Design review of a minibinder against a Micrococcales metalloprotease

The target is a metalloprotease from Micrococcales, and the sequence used here may be one domain of it.

Target sequence: MNESVSDVFAALVEQFHLGQTAEEAGWLIGEGLFTDQVEGTALRSLKAPGTAYNDDVLGRDPQPATMDGYVDTRDDNGGVHLNSGIPNHAFYLLAVQLGGYAWERAGRIWYDAITGSHVHTDTDFAGFAAATASAAESRYGKESEELKAVTAAWTEVGVLE

The site combines a helical face, rich in aromatic and aliphatic side chains, with neighbouring loops that offer both hydrophobic surface and hydrogen-bonding groups. The binder is a helical protein of 65 residues.

Starting design: DLLERYRYFLFKSLGPEELRELVRKARENGIEVSERMERILSVDPSGSLEDVIDSFMRRVEERNR

Predicted complex (target, then binder):
């Protein structure tokens, strides 16, 4: 989960710096790291995992957006850098559903979940989803728009049923 | 300030070994890396991920005043 958290907050810092709403933002990680020789705009996308680059030399963005594309591998500590696209995409879905500035509600929910006692370095996607739902319920209420959006985001990416 | 937080998160997300390997592969094939990549590879990794997040969230609270 730390890789996804790092990507999420990189996106939030950029949006905060530029004054962008969730709708205005590009949701790209690592823009401009290579010159125009590389076909692609970034290394990762929260909005469309798997689409950030496609280059004849460097290959293509391997990240899945949902559990349907989950990579079960031993080479990348169980695919942590690959499968981080799934919780990344869930955050994107939450942020655009709520609208406005992503750091205000979606980012606060992630922050509350991360700083809570139930999230550790070995927490799986289902455990993190539960922590974000608990954070949203605690801050906004059991019948809140925010909790519904959190649940819908994780359902869309296939972490929740 | 915000730019350094951004680079820190990229460094932690992408991983220094993976970044260096990506740069090596690019250079072997005649692909130049940008100044932005050079700056990310030079990031001071000190501090915890949570501390940098806390610092950012405090900045968010200051704007809301």
């Amino acid at each position: 989960m730390n890789e996804s958290v790092s990507d999420v907050f990189a996106a939030l810092v950029e949006q905060f710096h530029l004054g962008q709403t969730a709708e205005e933002a590009g949701w790209l990680i690592g823009e401009g790291l290579f010159t125009d020789q590389v076909e692609g705009t970034a290394l990762r996308s929260l909005k469309a995992p798997g689409t950030a680059y496609n280059d004849d030399v460097l290959g293509r963005d391997p990240q899945p957006a949902t559990m349907d594309g989950y990579v079960d591998t031993r080479d990348d500590n169980g695919g942590v850098h690959l499968n981080s696209g799934i919780p990344n995409h869930a955050f994107y879905l939450l942020a655009v559903q709520l609208g406005g500035y992503a750091w205000e509600r979606a980012g606060r929910i992630w922050y509350d979940a991360i700083t809570g006692s139930h999230v550790h370095t070995d927490t799986d996607f289902a455990g993190f989803a539960a922590a974000t739902a608990s954070a949203a319920e605690s801050r906004y209420g059991k019948e809140s728009e925010e909790l519904k959006a959190v649940t819908a985001a994780w359902t869309e990416v296939g972490v929740l049923e | 300030d915000l730019l350094e937080r951004y680079r820190y998160f990229l460094f932690k997300s992408l991983g220094p070994e993976e970044l260096r390997e990506l740069v090596r592969k690019a250079r072997e094939n005649g692909i130049e890396v940008s100044e932005r990549m050079e700056r990310i590879l030079s990031v001071d990794p000190s501090g915890s991920l949570e501390d940098v997040i806390d610092s950012f969230m405090r900045r968010v609270e200051e704007r809301n005043r």

All structures and effects on binding described here are inferred by computation, and none has been measured.

In the starting design, binder helices 1 and 4 lie on the helical face, around target F9, V13, F16 and Y111. Helix 2, helix 3 and the loop between them cover target L33, F34, V57 and L58, while the end of helix 1 meets target D7 and R44. Each variant is made from the best design so far, called the reference, and compared with it.

The first variant combines F9->H in helix 1 with N29->L in helix 2, and the result is a predicted loss. In the reference, binder F9 rests on target S6, F9, A10 and V13, and binder N29 lies against target V57. The variant cannot be placed reliably on the target, so its contacts are unknown. A polar histidine may suit that mostly nonpolar patch less well than phenylalanine, but the two changes cannot be judged separately.

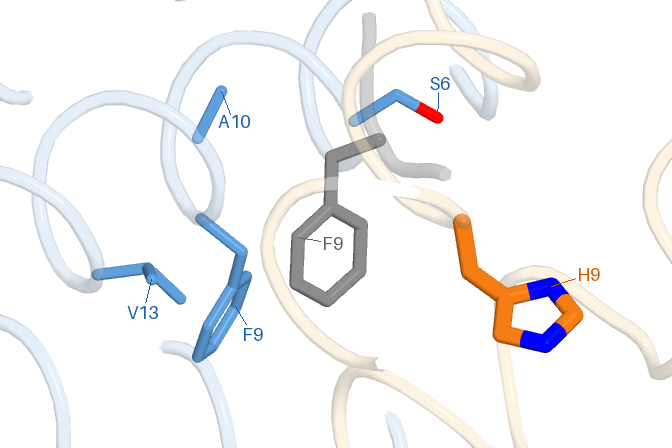
Binder F9->H, laid onto the reference pose, beside target S6, F9, A10 and V13, with the old side chain gray, the new one orange and target residues blue. The close-ups each come from a single predicted structure, whose polar contacts are dashed; only those that persist from model to model count as bonds in the text.

With K12->R in helix 1 and A26->L in helix 2, the modelled interface improves greatly. Binder A26 touches target F34, whereas the longer leucine meets target L58. Position 12 stays peripheral, with lysine grazing target S6 and arginine grazing target N2 and S6. Binder K25 also settles against target V57, although binder S34 loses hydrogen bonds to the backbone of target G32 and L33. Better hydrophobic packing at position 26 is a plausible cause, but the arginine may contribute too. Both changes enter the reference.

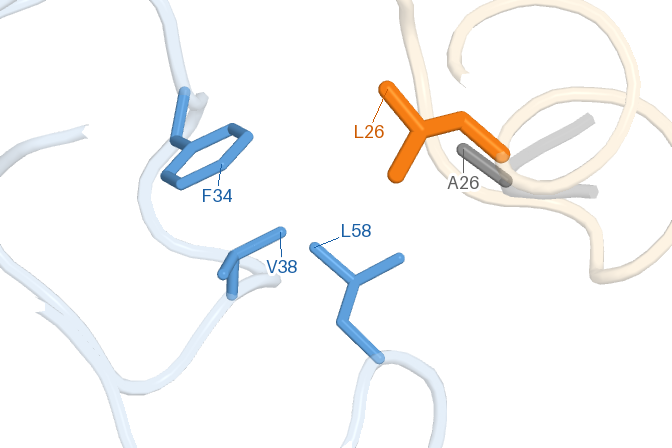
Binder A26->L with target F34, V38 and L58.

R12->E gives a large predicted loss. Glutamate only brushes target S6, much as arginine does, so direct contacts explain little. Elsewhere, binder Y6 parts from target E14 and binder E50 from target T115. One possible reason is electrostatic: the change puts a negative charge near the stretch of target helix that carries E3 and D7. Arginine stays.

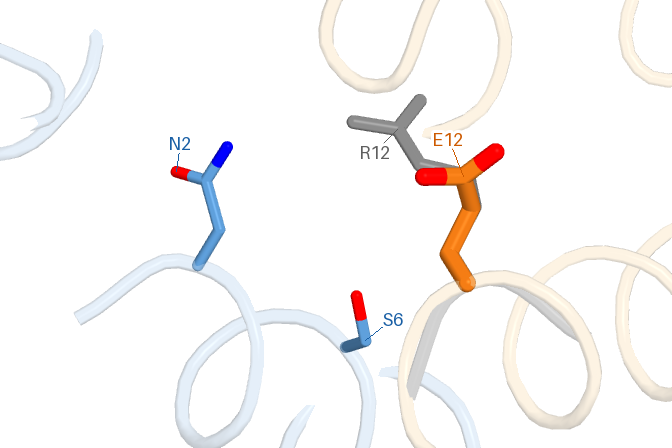
Binder R12->E with target N2 and S6.

Near the start of helix 1, L2->N brings a predicted gain. Leucine contacts target V13, F16 and H17, while asparagine keeps V13 and H17 and gives up F16. Binder R5 now reaches target V13 as well. A small polar residue may suit this end of the helix and let its neighbours settle, though the contacts give no firm explanation. The change is carried forward.

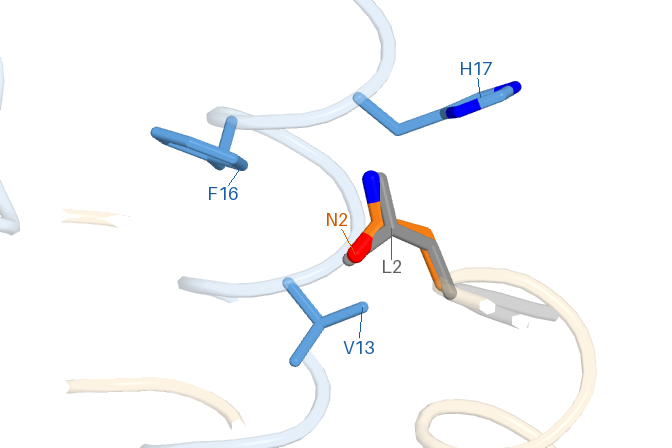
Binder L2->N with target V13, F16 and H17.

When I40->F is made in helix 3, the modelled interface deteriorates sharply. Isoleucine makes light contact with target L33, but phenylalanine finds no stable partner on the target. Binder R36 comes against L33 instead, and binder I31 loses target V38. The ring may be too bulky for its place, disturbing the way helix 3 and the preceding loop sit.

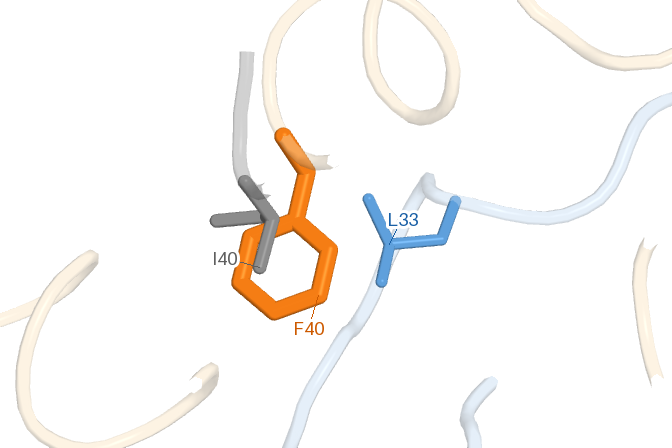
Binder I40->F with target L33.

E32->Y, in the loop between helices 2 and 3, produces a large predicted loss. Both residues hydrogen-bond to target Q37 through their backbone, but only glutamate lies against target T35. The aromatic ring thus gives up a contact and adds none, which may be part of the reason, though it seems little for so large an effect.

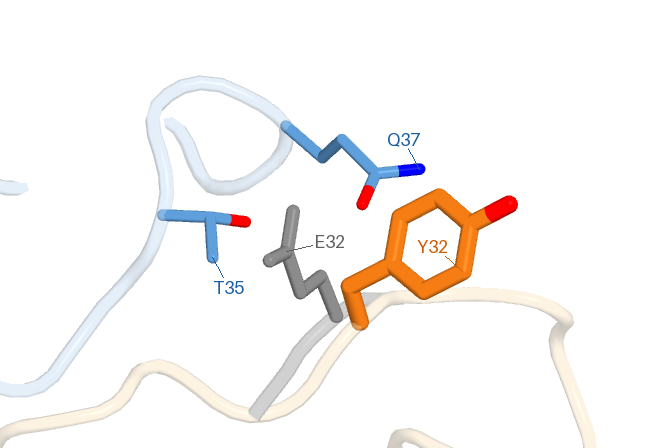
Binder E32->Y with target T35 and Q37.

At the end of helix 4, R63->Q leaves the modelled interface essentially unchanged. Arginine lies against target F16 and donates a hydrogen bond to its backbone. Glutamine retains the packing without the bond, which suggests that this bond adds little, as is common where water can compete. The reference keeps R63.

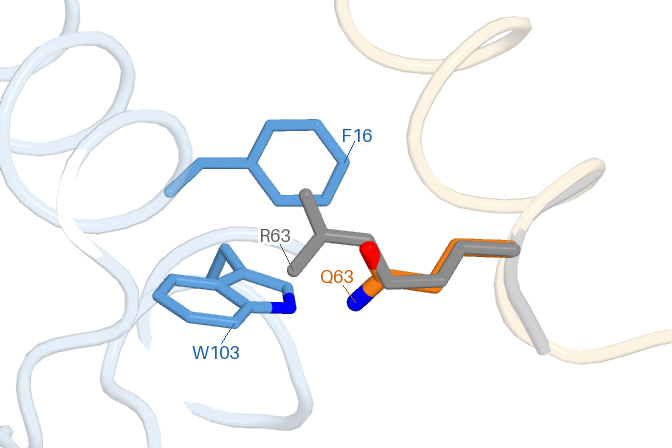
Binder R63->Q with target F16 and W103.

S13->G, in helix 1, leads to a large predicted loss. Serine sits against target S6 and hydrogen-bonds to target D7 and R44. Glycine is left with a backbone bond to R44, and farther away binder I31 loses target V38. The hydroxyl probably matters because it satisfies charged groups in a tight space, and the flexibility of glycine may also loosen the helix.

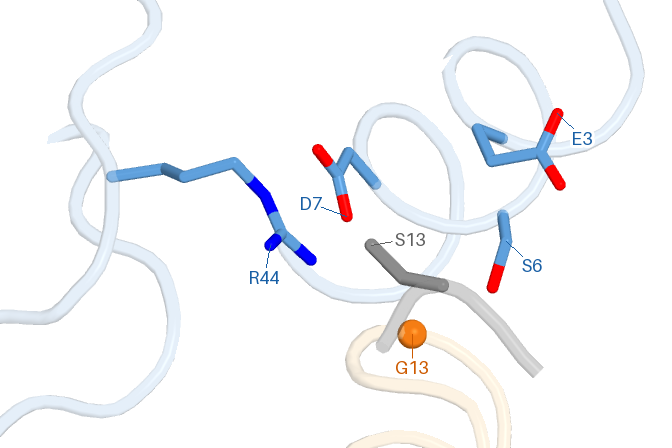
Binder S13->G with target E3, S6, D7 and R44.

Pairing R12->Q with I31->S makes the modelled interface deteriorate markedly. Binder I31, in the loop after helix 2, fits among target Q37, V38 and V57, whereas serine only skims Q37 and V57. The backbone hydrogen bond from binder G30 to target Q37 also disappears. Glutamine at position 12 remains at the fringe of target S6. Removing a hydrophobic anchor from the loop is the most visible explanation, but the lost positive charge may share the blame.

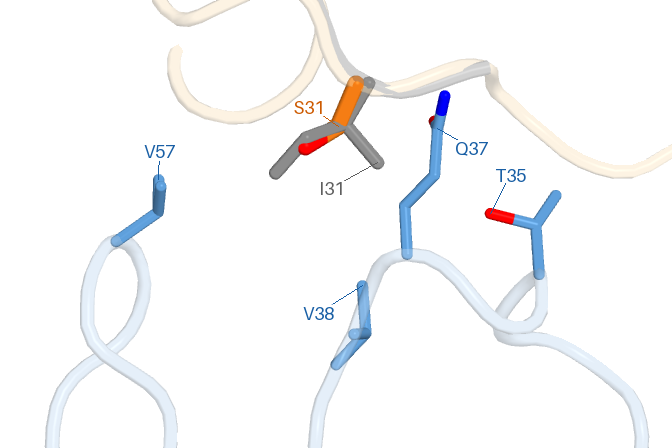
Binder I31->S with target T35, Q37, V38 and V57.

E50->D and I53->V each shorten a side chain in helix 4, and together they make no appreciable predicted difference. Aspartate loses the faint contact that glutamate has with target T115. Valine still meets target F9 and Y111 but falls short of target I114. The outer contacts therefore appear dispensable as long as the aromatic residues stay covered. Neither change is adopted.

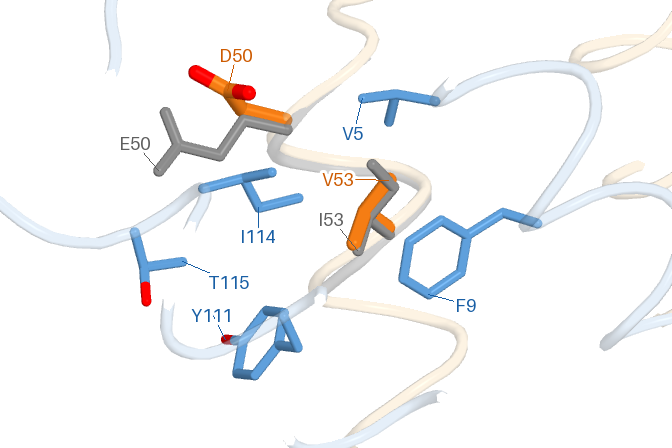
Binder I53->V and E50->D with target V5, F9, Y111, I114 and T115.

For L26->Y in helix 2, the outcome is a large predicted loss. Tyrosine keeps leucine's contact with target L58 and extends to target F34 and V38. At the same time, binder I31 loses V38 and binder M37 loses F34. The ring seems to win its contacts by displacing neighbours from the same surface, so a side chain that touches more of the target can still leave a poorer fit overall.

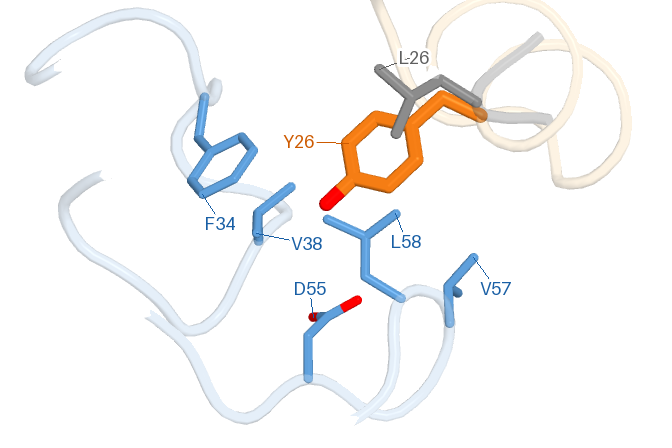
Binder L26->Y with target F34, V38, D55, V57 and L58.

L14->M and E18->N, around the junction of helices 1 and 2, yield a predicted gain. Binder E18 holds its negative charge close to target D76, while the neutral asparagine avoids that pairing and hydrogen-bonds to target H81. Methionine preserves leucine's contact with target L43, and its backbone also bonds to H81. Nearby, binder L10 shifts from target G30 to I29. Relief of repulsion and the added hydrogen bonding could both help, and neither change can be credited alone. Both become part of the reference.

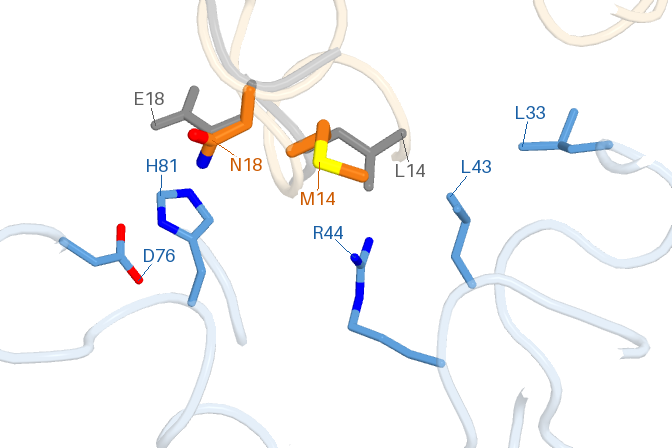
Binder L14->M and E18->N with target L33, L43, R44, D76 and H81.

With R63->H, the modelled interface holds about level. Histidine, like glutamine before it, stays against target F16 without arginine's hydrogen bond to the backbone. This supports the view that the position accepts various side chains able to reach the ring. Arginine is again retained.

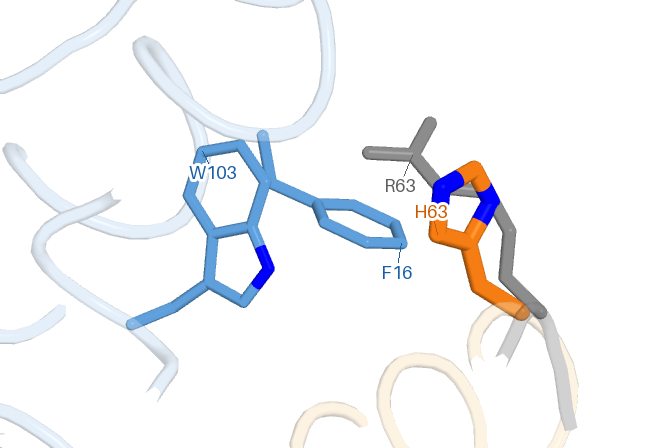
Binder R63->H with target F16 and W103.

R5->W in helix 1 results in a predicted loss. Tryptophan contacts target V13, as arginine does, and reaches nothing new, while binder N2 loses its own contact with V13. The larger hydrophobic group may simply crowd a patch that is already covered.

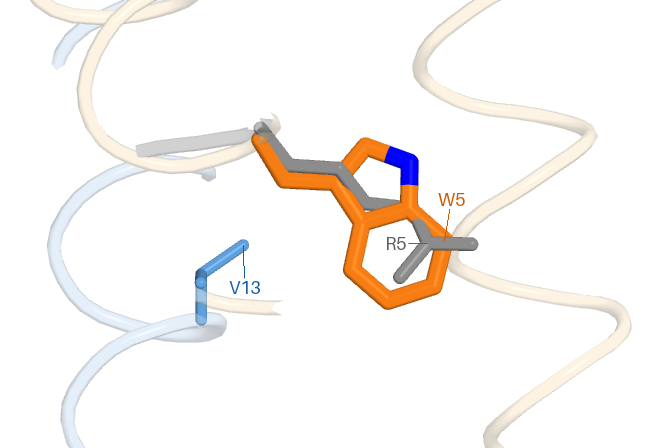
Binder R5->W with target V13.

After V60->Y in helix 4, the modelled interface deteriorates. Valine nestles against target F16 and W103, and tyrosine keeps both while extending to target E104. No lost contact accounts for the result. A compact side chain may fit these aromatic residues better than a long ring with a polar tip.

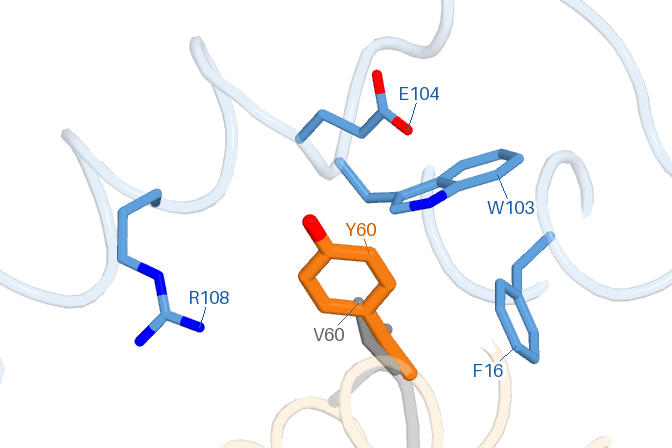
Binder V60->Y with target F16, W103, E104 and R108.

Combining N2->L with Y6->K in helix 1 gives a predicted loss. Binder Y6 lies on target A10 and E14 and hydrogen-bonds to the backbone of target G30, and lysine trades all of this for a salt bridge to E14. Leucine at position 2 regains target F16, while binder R59 loses it. An exposed salt bridge may be a poor substitute for the tyrosine, but the variant also reverses an earlier favorable change, so the cost of the lysine itself is uncertain.

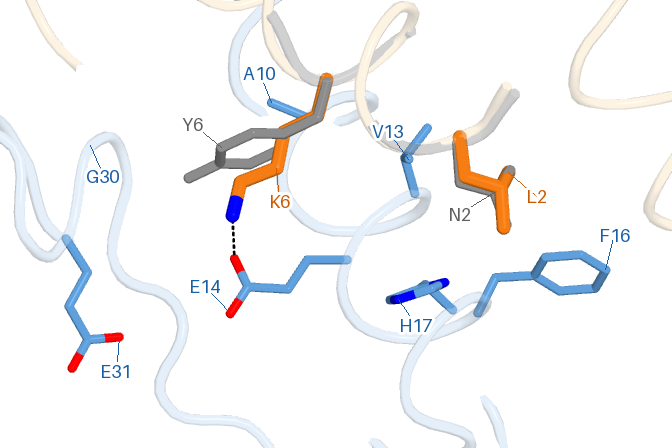
Binder Y6->K and N2->L with target A10, V13, E14, F16, H17 and G30.

When Y6->K is paired with S13->G, the modelled interface deteriorates severely. Lysine here forms no salt bridge and only grazes target V13 and E14. Serine's hydrogen bonds to target D7 and R44 are gone, as is its backbone bond to target H81, leaving glycine in loose contact. Helix 1 appears to lose its hold at both positions. Since S13->G alone causes a large predicted loss in an earlier reference, this variant does not isolate the lysine's effect either.

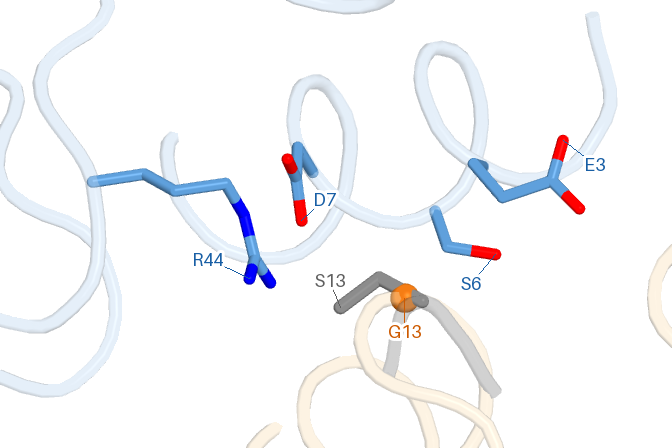
Binder S13->G with target E3, S6, D7 and R44.

The best design overall carries L2->N, K12->R, L14->M, E18->N and A26->L. It shows a large predicted gain over the starting design, and its interface is modelled with confidence.

Final design: DNLERYRYFLFRSMGPENLRELVRKLRENGIEVSERMERILSVDPSGSLEDVIDSFMRRVEERNR

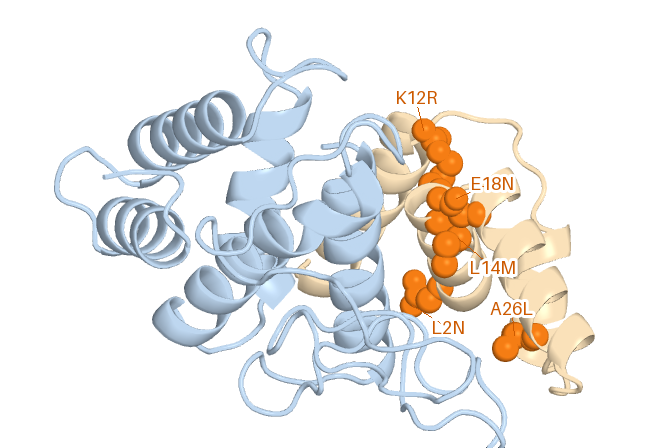
The whole final complex, with the target pale blue, the binder pale orange and the side chains that differ from the start as orange spheres.

On the target's helical face, the predictions favor closely fitted hydrophobic cover. Binder F9, I53, F56, M57 and V60 spread over target F9, V13, F16, W103 and Y111, bordered by a hydrogen bond from binder D54 to target Y111 and a salt bridge from binder E61 to target R108. Binder positions 54, 56, 57 and 61 are never varied, so their roles rest on modelled contacts alone. On the target loops, the favored designs use medium-sized aliphatic side chains, with binder L26 against target L58 and binder I31 against target V38 and V57, and they retain binder E32 beside target T35.

Between these surfaces, the predictions favor serine at binder position 13 for target D7 and R44, and methionine at 14 together with neutral asparagine at 18 near target H81 and D76. They also prefer asparagine to leucine at binder position 2, and tyrosine remains the best-supported choice at 6. Binder position 63 tolerates glutamine or histidine, and 50 and 53 tolerate being shortened together. The changes to avoid in the binder are glutamate at 12, glycine at 13, probably small polar or histidine replacements at 31 and 9 respectively, and large aromatics at 5, 26, 32, 40 and 60, where every ring tried brings a predicted loss.